Client: The target is a DUF4404 domain-containing protein from Cellvibrionales, possibly just one domain of it: MPIDNLKALIIDLHDSFGDDETSPRQQQLMQELQTYVHDIDTAEPVPPSLIDSAEILLDEVEKGYPQTAAIIRKVIKALGNIGI

The starting binder is a nanobody, numbered sequentially rather than by an antibody scheme: QVQLQESGGGLVQAGGSLRLSCAKSGRDFLILAMGWFRQAPGKEREFVAAIRLSRGRTNYADSVKGRFTILRDKGMNTAYLQMNSLEPEDTAVYYCAAGWLISPRGYGYVFWGQGTQVTVSS

Computed backbone of the complex, before any changes:
Amino acid sequence: MPIDNLKALIIDLHDSFGDDETSPRQQQLMQELQTYVHDIDTAEPVPPSLIDSAEILLDEVEKGYPQTAAIIRKVIKALGNIGI
Amino acid sequence: QVQLQESGGGLVQAGGSLRLSCAKSGRDFLILAMGWFRQAPGKEREFVAAIRLSRGRTNYADSVKGRFTILRDKGMNTAYLQMNSLEPEDTAVYYCAAGWLISPRGYGYVFWGQGTQVTVSS
Repeated sequence: MPIDNLKALIIDLHDSFGDDETSPRQQQLMQELQTYVHDIDTAEPVPPSLIDSAEILLDEVEKGYPQTAAIIRKVIKALGNIGI
Repeated sequence: QVQLQESGGGLVQAGGSLRLSCAKSGRDFLILAMGWFRQAPGKEREFVAAIRLSRGRTNYADSVKGRFTILRDKGMNTAYLQMNSLEPEDTAVYYCAAGWLISPRGYGYVFWGQGTQVTVSS
């Protein structure tokens, strides 16, 4: 299931943050991912703001945190495969 | 909806021990971490301990390090807080929380229990 693949990536992303206090951009992305994967009603298209939040965090971490960046790229790909 | 129920609180003398339990029930929801917060009268709610459910990584407030241990059940439905060497300053309502992030300020926790009272007498 595409949503199950996304949930596995969310676990990996959360683990990549480590023990440091999370940034507002990390928190925003996690909150939006949580909301998307646990929407009660029906499967909806991926909100454009979710892709935007992932791209903003990717730009922020790409140079200094290559493992986190790799996971975010996979998240963006998974969201694209679900559909916007 | 996820429901969290704390148990194990009570009255204990200074130097004593208590174990709190937090059972998760309800809808099957992806929970990445569980934790404990506490609130003493007249103070803000403060972080105590958290455990990441995927790999068991733990975090503790400095005030409880070495005295408190957070544990989890293999089924990932229950978290425990073992509290040893209790001091009167540990007196508070203890809240279980579950969610997506581990943060000393509580960000990422989306579900809360109703709380259990711990009272440590001198």

How does it sit?

Consultant: The structures and binding changes I describe are all computed, and none is confirmed by measurement. The binder's CDR1 lies against target helices, with F29 on H38, L30 on K7 and I11, and L32 on I11 and H14. CDR2 makes polar contacts with the target's H14 and D15 and its loop residues G18 and D19. In CDR3, W100 and L101 lie across the target's H14, F17, Q27, M30 and Q34, while R105 forms a salt bridge with target E21 and Y107 rests on target Q27.

Client: The first round is S54Y in CDR2, where the serine hydrogen-bonds to the target's D15. Say whether it hurts or helps binding.

Consultant: It is predicted to help, and becomes the current lead. The tyrosine gives up that bond and rests on target I11, probably burying exposed hydrophobic surface. The binder also gains salt bridges from R52 to target D19 and R55 to target D12, and a hydrogen bond from S103 to target E21.

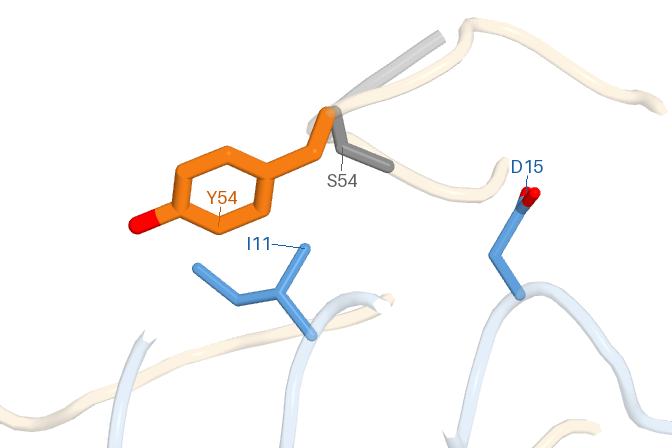
S54Y beside target I11 and D15, with the old side chain gray, the new one orange and target residues blue. The close-ups each come from a single predicted structure, whose polar contacts are dashed; a bond that most other predictions lack is treated as absent in the text.

Client: Y109 in CDR3 has no lasting contact with the target. Does Y109Q lose or gain affinity relative to the current lead?

Consultant: Neither, by prediction, so the lead stands. The glutamine makes no lasting contact either. Small shifts elsewhere may cancel: binder N59 gains a hydrogen bond to target D19, for example, while R52 loses those to the backbone of target D15 and G18.

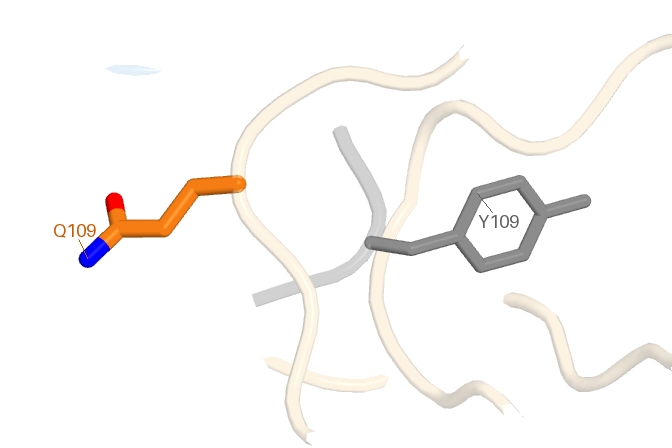
Y109Q, with the old binder laid onto the new pose and no target residue close enough to draw.

Client: L30 in CDR1 lies against the target's K7, I10 and I11, and its backbone hydrogen-bonds to target H38. L30P: keep or toss?

Consultant: Toss; predicted binding worsens greatly, and the binder cannot be placed reliably. Proline lacks leucine's reach, has no backbone NH and restricts the loop's shape, any of which could undo this contact.

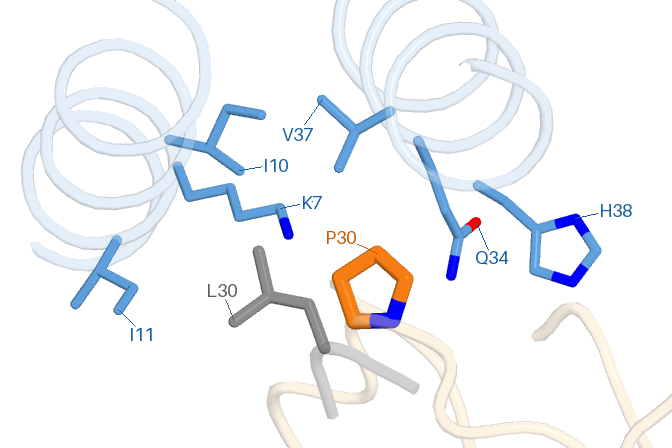
L30P with target K7, I10, I11, Q34, V37 and H38.

Client: In CDR2, R52 rests on the target's H14 and hydrogen-bonds to the backbone of H14, D15, F17 and G18. Both R52 and R57 form salt bridges with target D19. Does R52L with R57H hurt binding?

Consultant: Yes, the prediction is far worse, with no trustworthy pose. Leucine cannot donate those hydrogen bonds, and histidine is short and mostly neutral. Losing positive charge at this acidic loop is a likely cause, though this round cannot divide the blame.

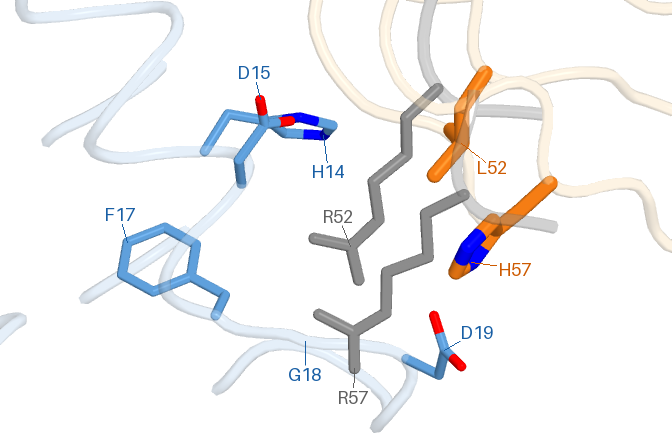
R52L and R57H with target H14, D15, F17, G18 and D19.

Client: L32 in CDR1 sits against the target's I11 and H14. Say whether L32T hurts or helps.

Consultant: Neither; predicted binding is about the same, and the lead keeps leucine. Threonine hydrogen-bonds to target H14, as does the backbone of binder I102. Those polar contacts seem to offset the lost hydrophobic packing.

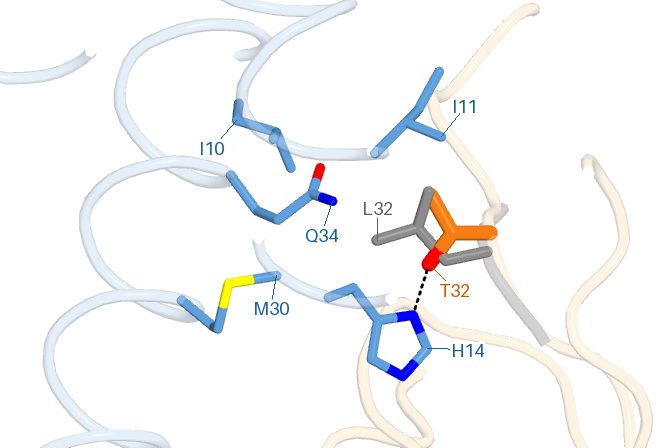
L32T with target I10, I11, H14, M30 and Q34.

Client: R52Y alone replaces the arginine that holds the target's backbone around H14 to G18 and pairs with D19. Is affinity lost or gained?

Consultant: A great deal is predicted to be lost, and no dependable pose emerges. Arginine's charged tip can donate hydrogen bonds in several directions, which suits exposed backbone carbonyls at a helix end. Neither tyrosine nor the earlier leucine can do that, which probably explains both results.

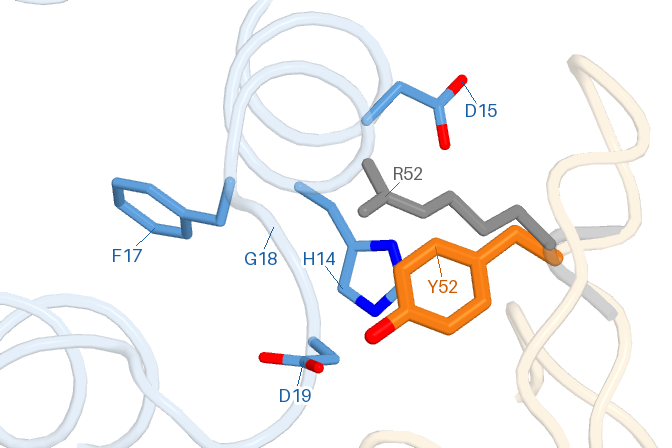
R52Y with target H14, D15, F17, G18 and D19.

Client: In the current lead, R105 in CDR3 leans on the target's E21. R105G: keep or toss?

Consultant: Keep; modelled binding improves, so the lead now carries S54Y and R105G. The glycine's backbone hydrogen-bonds to target E21. The arginine was no longer making its original salt bridge, and glycine's flexibility may let the loop itself approach.

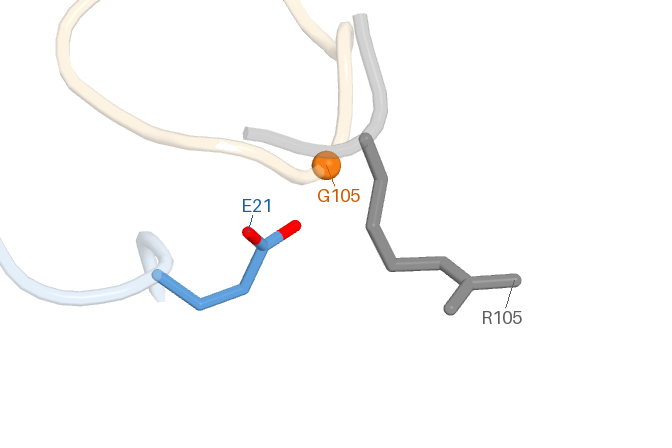
R105G with target E21.

Client: Y109 still makes no lasting target contact. Does Y109Q hurt this new lead?

Consultant: Yes, here it is predicted to hurt. The glutamine only grazes target Q34. Binder W100 gains packing against target I10, L33 and V37, but L30 loses target I10 and its backbone bond to Q34, and L32 loses target I11. The loosening of CDR1 may outweigh the gain.

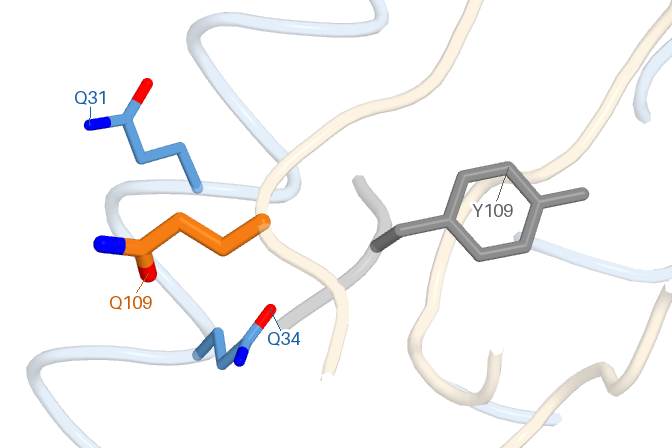
Y109Q near target Q31 and Q34, with the old binder laid onto the new pose.

Client: Y107 in CDR3 rests on the target's Q27. Say whether Y107W hurts or helps.

Consultant: It hurts, according to the prediction. Tryptophan still rests on target Q27 and adds a hydrogen bond to it, so the contacts don't explain the loss. The larger ring may simply fit less well.

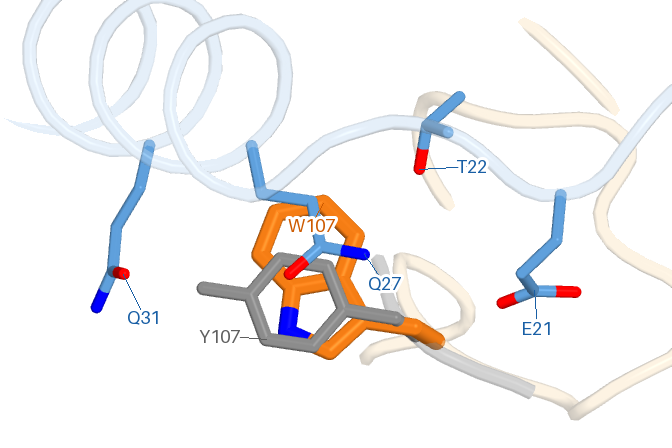
Y107W with target E21, T22, Q27 and Q31.

Client: A33 in CDR1 brushes the target's H14, and I102 in CDR3 brushes its H14, G18, D19, D20 and T22. Does A33H with I102V lose or gain affinity?

Consultant: It loses predicted affinity. The histidine hydrogen-bonds to target H14 and binder W100 gains a bond to target Q31, while the valine brushes only target H14 and D19. Crowding by histidine or thinner coverage of the loop could be responsible, but the mutations aren't separated.

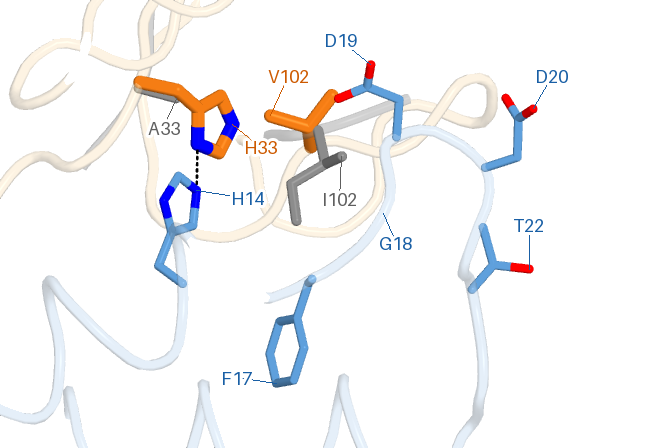
A33H and I102V with target H14, F17, G18, D19, D20 and T22.

Client: P104 in CDR3 lightly touches the target's D19 and E21. P104R: keep or toss?

Consultant: Toss; computed binding worsens. Despite the acidic neighbors, the arginine forms no salt bridge. Its backbone hydrogen-bonds to target E21, but binder G105 loses its own bond there. Proline may hold this turn in a useful shape.

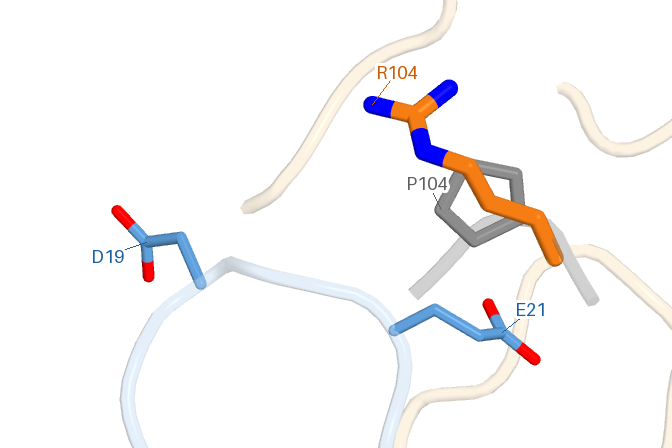
P104R with target D19 and E21.

Client: Y54 in CDR2 lies on the target's I11. Does Y54E hurt binding?

Consultant: Yes, it is expected to. Glutamate still reaches target I11, and binder R57 gains a bond to the backbone of target D15. However, R52 loses its salt bridge to target D19, and L30 comes off target K7. A negative charge probably sits poorly near the target's D12 and D15.

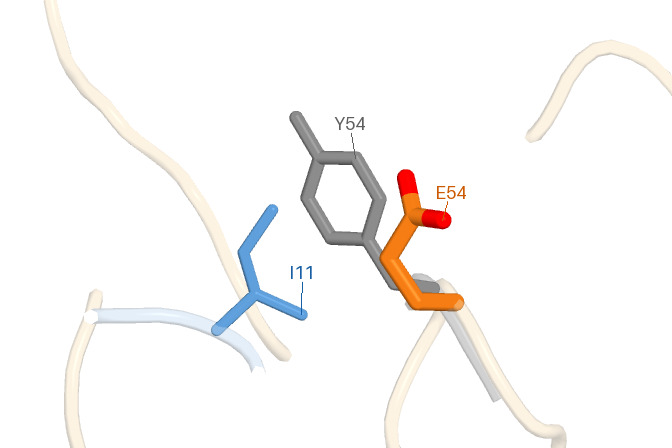
Y54E with target I11.

Client: R57 in CDR2 forms a salt bridge with the target's D19. Say whether R57T hurts or helps.

Consultant: It is predicted to hurt. Threonine hardly reaches target D19, and binder G105 loses its bond to target E21. A new bond from binder R55 to the backbone of target D15 apparently cannot replace the charge pair.

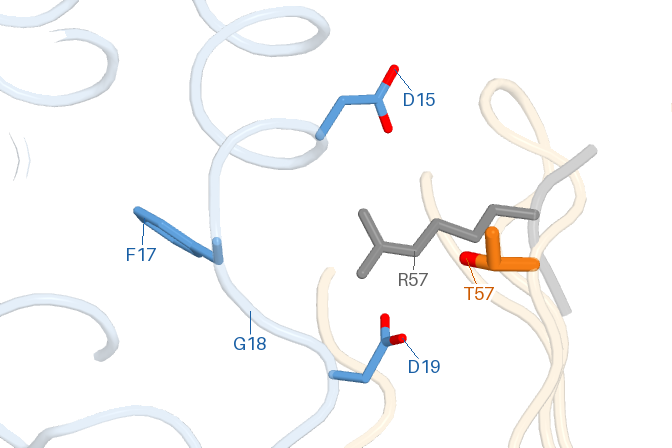
R57T with target D15, F17, G18 and D19.

Client: N59, also in CDR2, sits against the target's D19. Does N59V lose or gain affinity?

Consultant: It loses affinity in the prediction. Valine keeps the contact, but binder R52 loses its bond to the backbone of target D15. A branched, nonpolar group may be an awkward neighbor for the charged cluster around that aspartate.

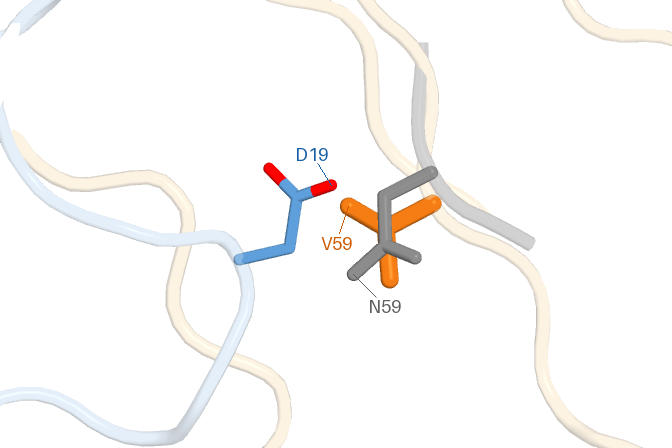
N59V with target D19.

Client: R57H by itself replaces the arginine paired with the target's D19. Keep or toss?

Consultant: Toss; predicted binding worsens. Histidine hydrogen-bonds to target D19 but makes no salt bridge, and the binder's R55 and G105 change just as they did with threonine. Both results suggest that this position needs length and positive charge.

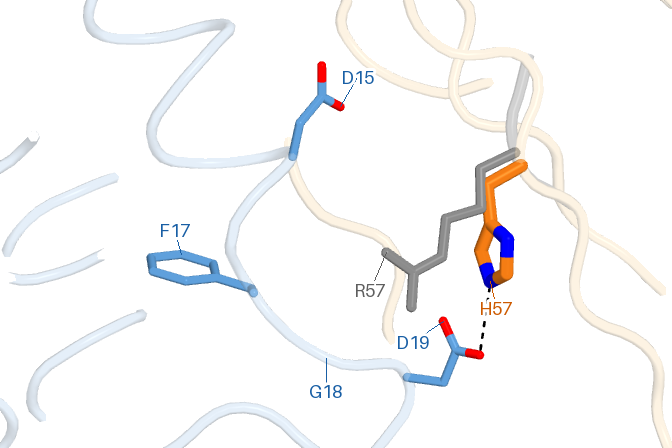
R57H with target D15, F17, G18 and D19.

Client: N59 touches the target's D19, and L101 in CDR3 now only grazes its H14. Does N59Q with L101V hurt?

Consultant: Yes, modelled binding is weaker. The glutamine makes only faint contact with target D19, and the valine has no lasting contact. Glutamine may fit the space less well than asparagine, but either mutation could be responsible.

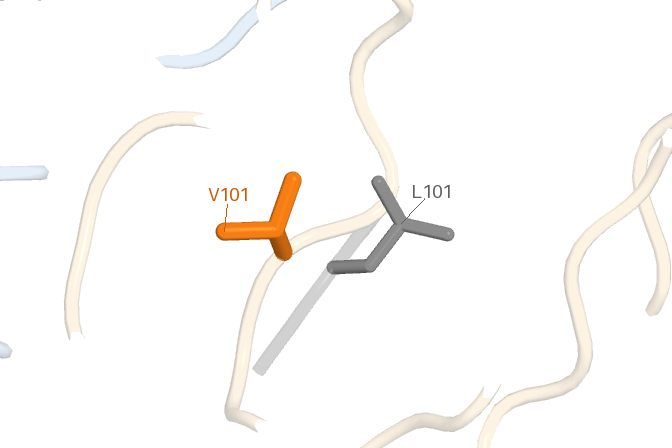
L101V, with no target residue close enough to draw.

Client: Y54L puts leucine where tyrosine covers the target's I11. Say whether it hurts or helps.

Consultant: It hurts greatly in the prediction, leaving the binder's placement uncertain. So hydrophobicity alone seems insufficient. With serine, glutamate and leucine all behind tyrosine, I infer that a flat ring with a polar tip suits this patch bordered by acidic residues.

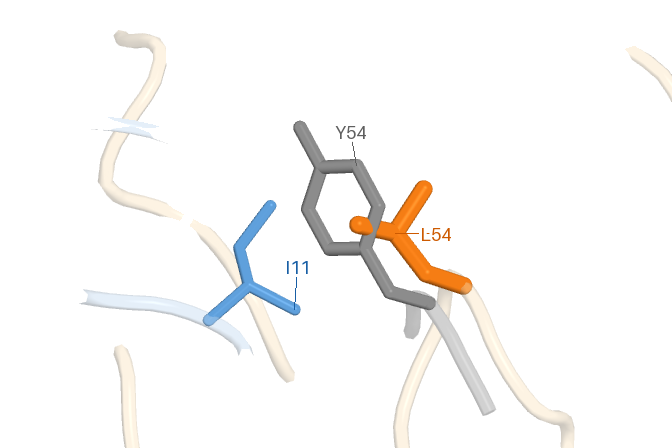
Y54L with target I11.

Client: F29 in CDR1 rests on the target's H38, and Y107 in CDR3 on its Q27. Does F29S with Y107L lose or gain affinity?

Consultant: It loses predicted affinity. Both new residues keep the same partners, but presumably cover them less fully than the aromatic rings do. I can't assign the loss to either one.

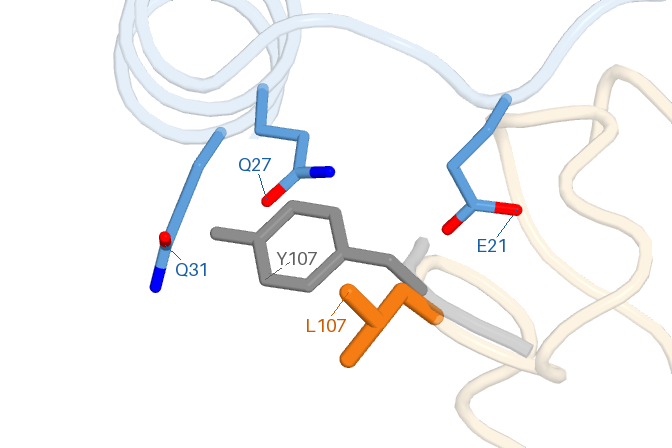
Y107L with target E21, Q27 and Q31.

Client: In CDR3, L101 grazes the target's H14 and Y109 has no lasting contact. L101G with Y109Q: keep or toss?

Consultant: Keep; predicted binding improves greatly, making this the current lead. The glycine has no lasting contact, while the backbone of Q109 hydrogen-bonds to target Q34. Binder W100 gains target I10, L33 and V37, although L30 loses target I10 and its backbone bond to Q34, and S103 loses its bond to target E21.

Y109Q alone gives W100 the same new partners yet fares worse on the same lead, so those cannot be the whole explanation. Glycine may let the loop settle without strain, and this time binder L32 stays on target I11. L101G isn't tried alone, so the credit goes to the pair.

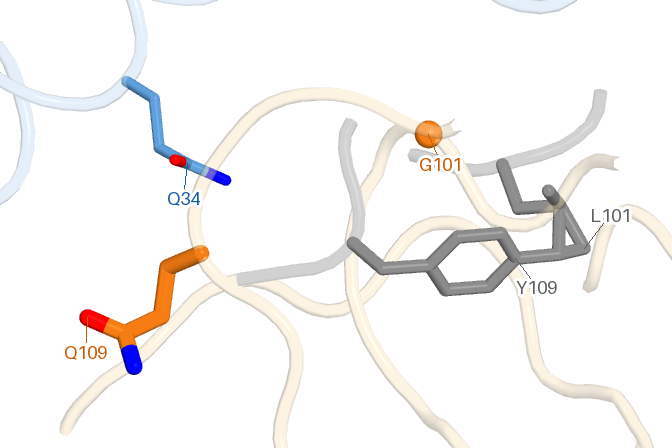
L101G and Y109Q with target Q34.

Client: Which design is best overall?

Consultant: That one, carrying S54Y, L101G, R105G and Y109Q. It is predicted to bind far better than the start, with a confidently modelled interface. Its sequence is: QVQLQESGGGLVQAGGSLRLSCAKSGRDFLILAMGWFRQAPGKEREFVAAIRLYRGRTNYADSVKGRFTILRDKGMNTAYLQMNSLEPEDTAVYYCAAGWGISPGGYGQVFWGQGTQVTVSS

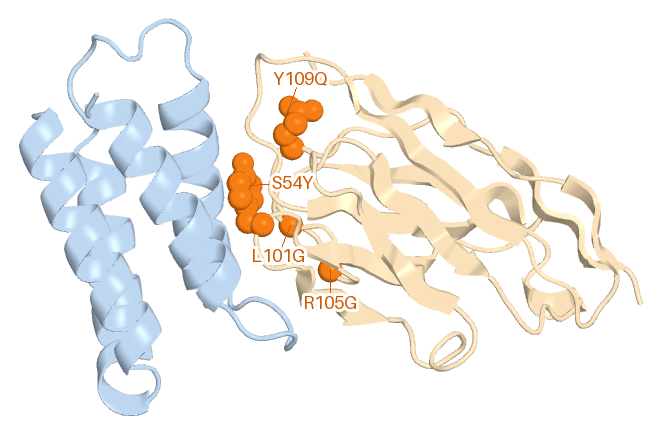
The whole final complex, target pale blue and binder pale orange, with side chains that differ from the start as orange spheres.

Client: What does this target want from a binder?

Consultant: At the target's helix end and acidic loop, from H14 to D19, the predictions favor long, positive side chains: R52 to hold the backbone, and both R52 and R57 to pair with D19. Beside them, binder R55 pairs with target D15, and position 59 does best as asparagine.

On the helices, they favor tyrosine at binder position 54 over target I11, and leucine rather than proline at 30, with 32 accepting leucine or threonine. Binder W100 spans target I10, M30, L33, Q34, V37 and H38, though no round replaces it. The aromatic F29 and Y107 flank it, on target H38 and Q27 respectively. CDR3 does best with proline at 104, glycine at 105, and glycine at 101 together with glutamine at 109.

The predictions argue against removing the arginines at 52 or 57, putting an acidic or aliphatic residue at 54, or enlarging the ring at 107. They also warn against adding arginine just because the target is acidic, since on this surface it appears to pay only where it reaches a partner.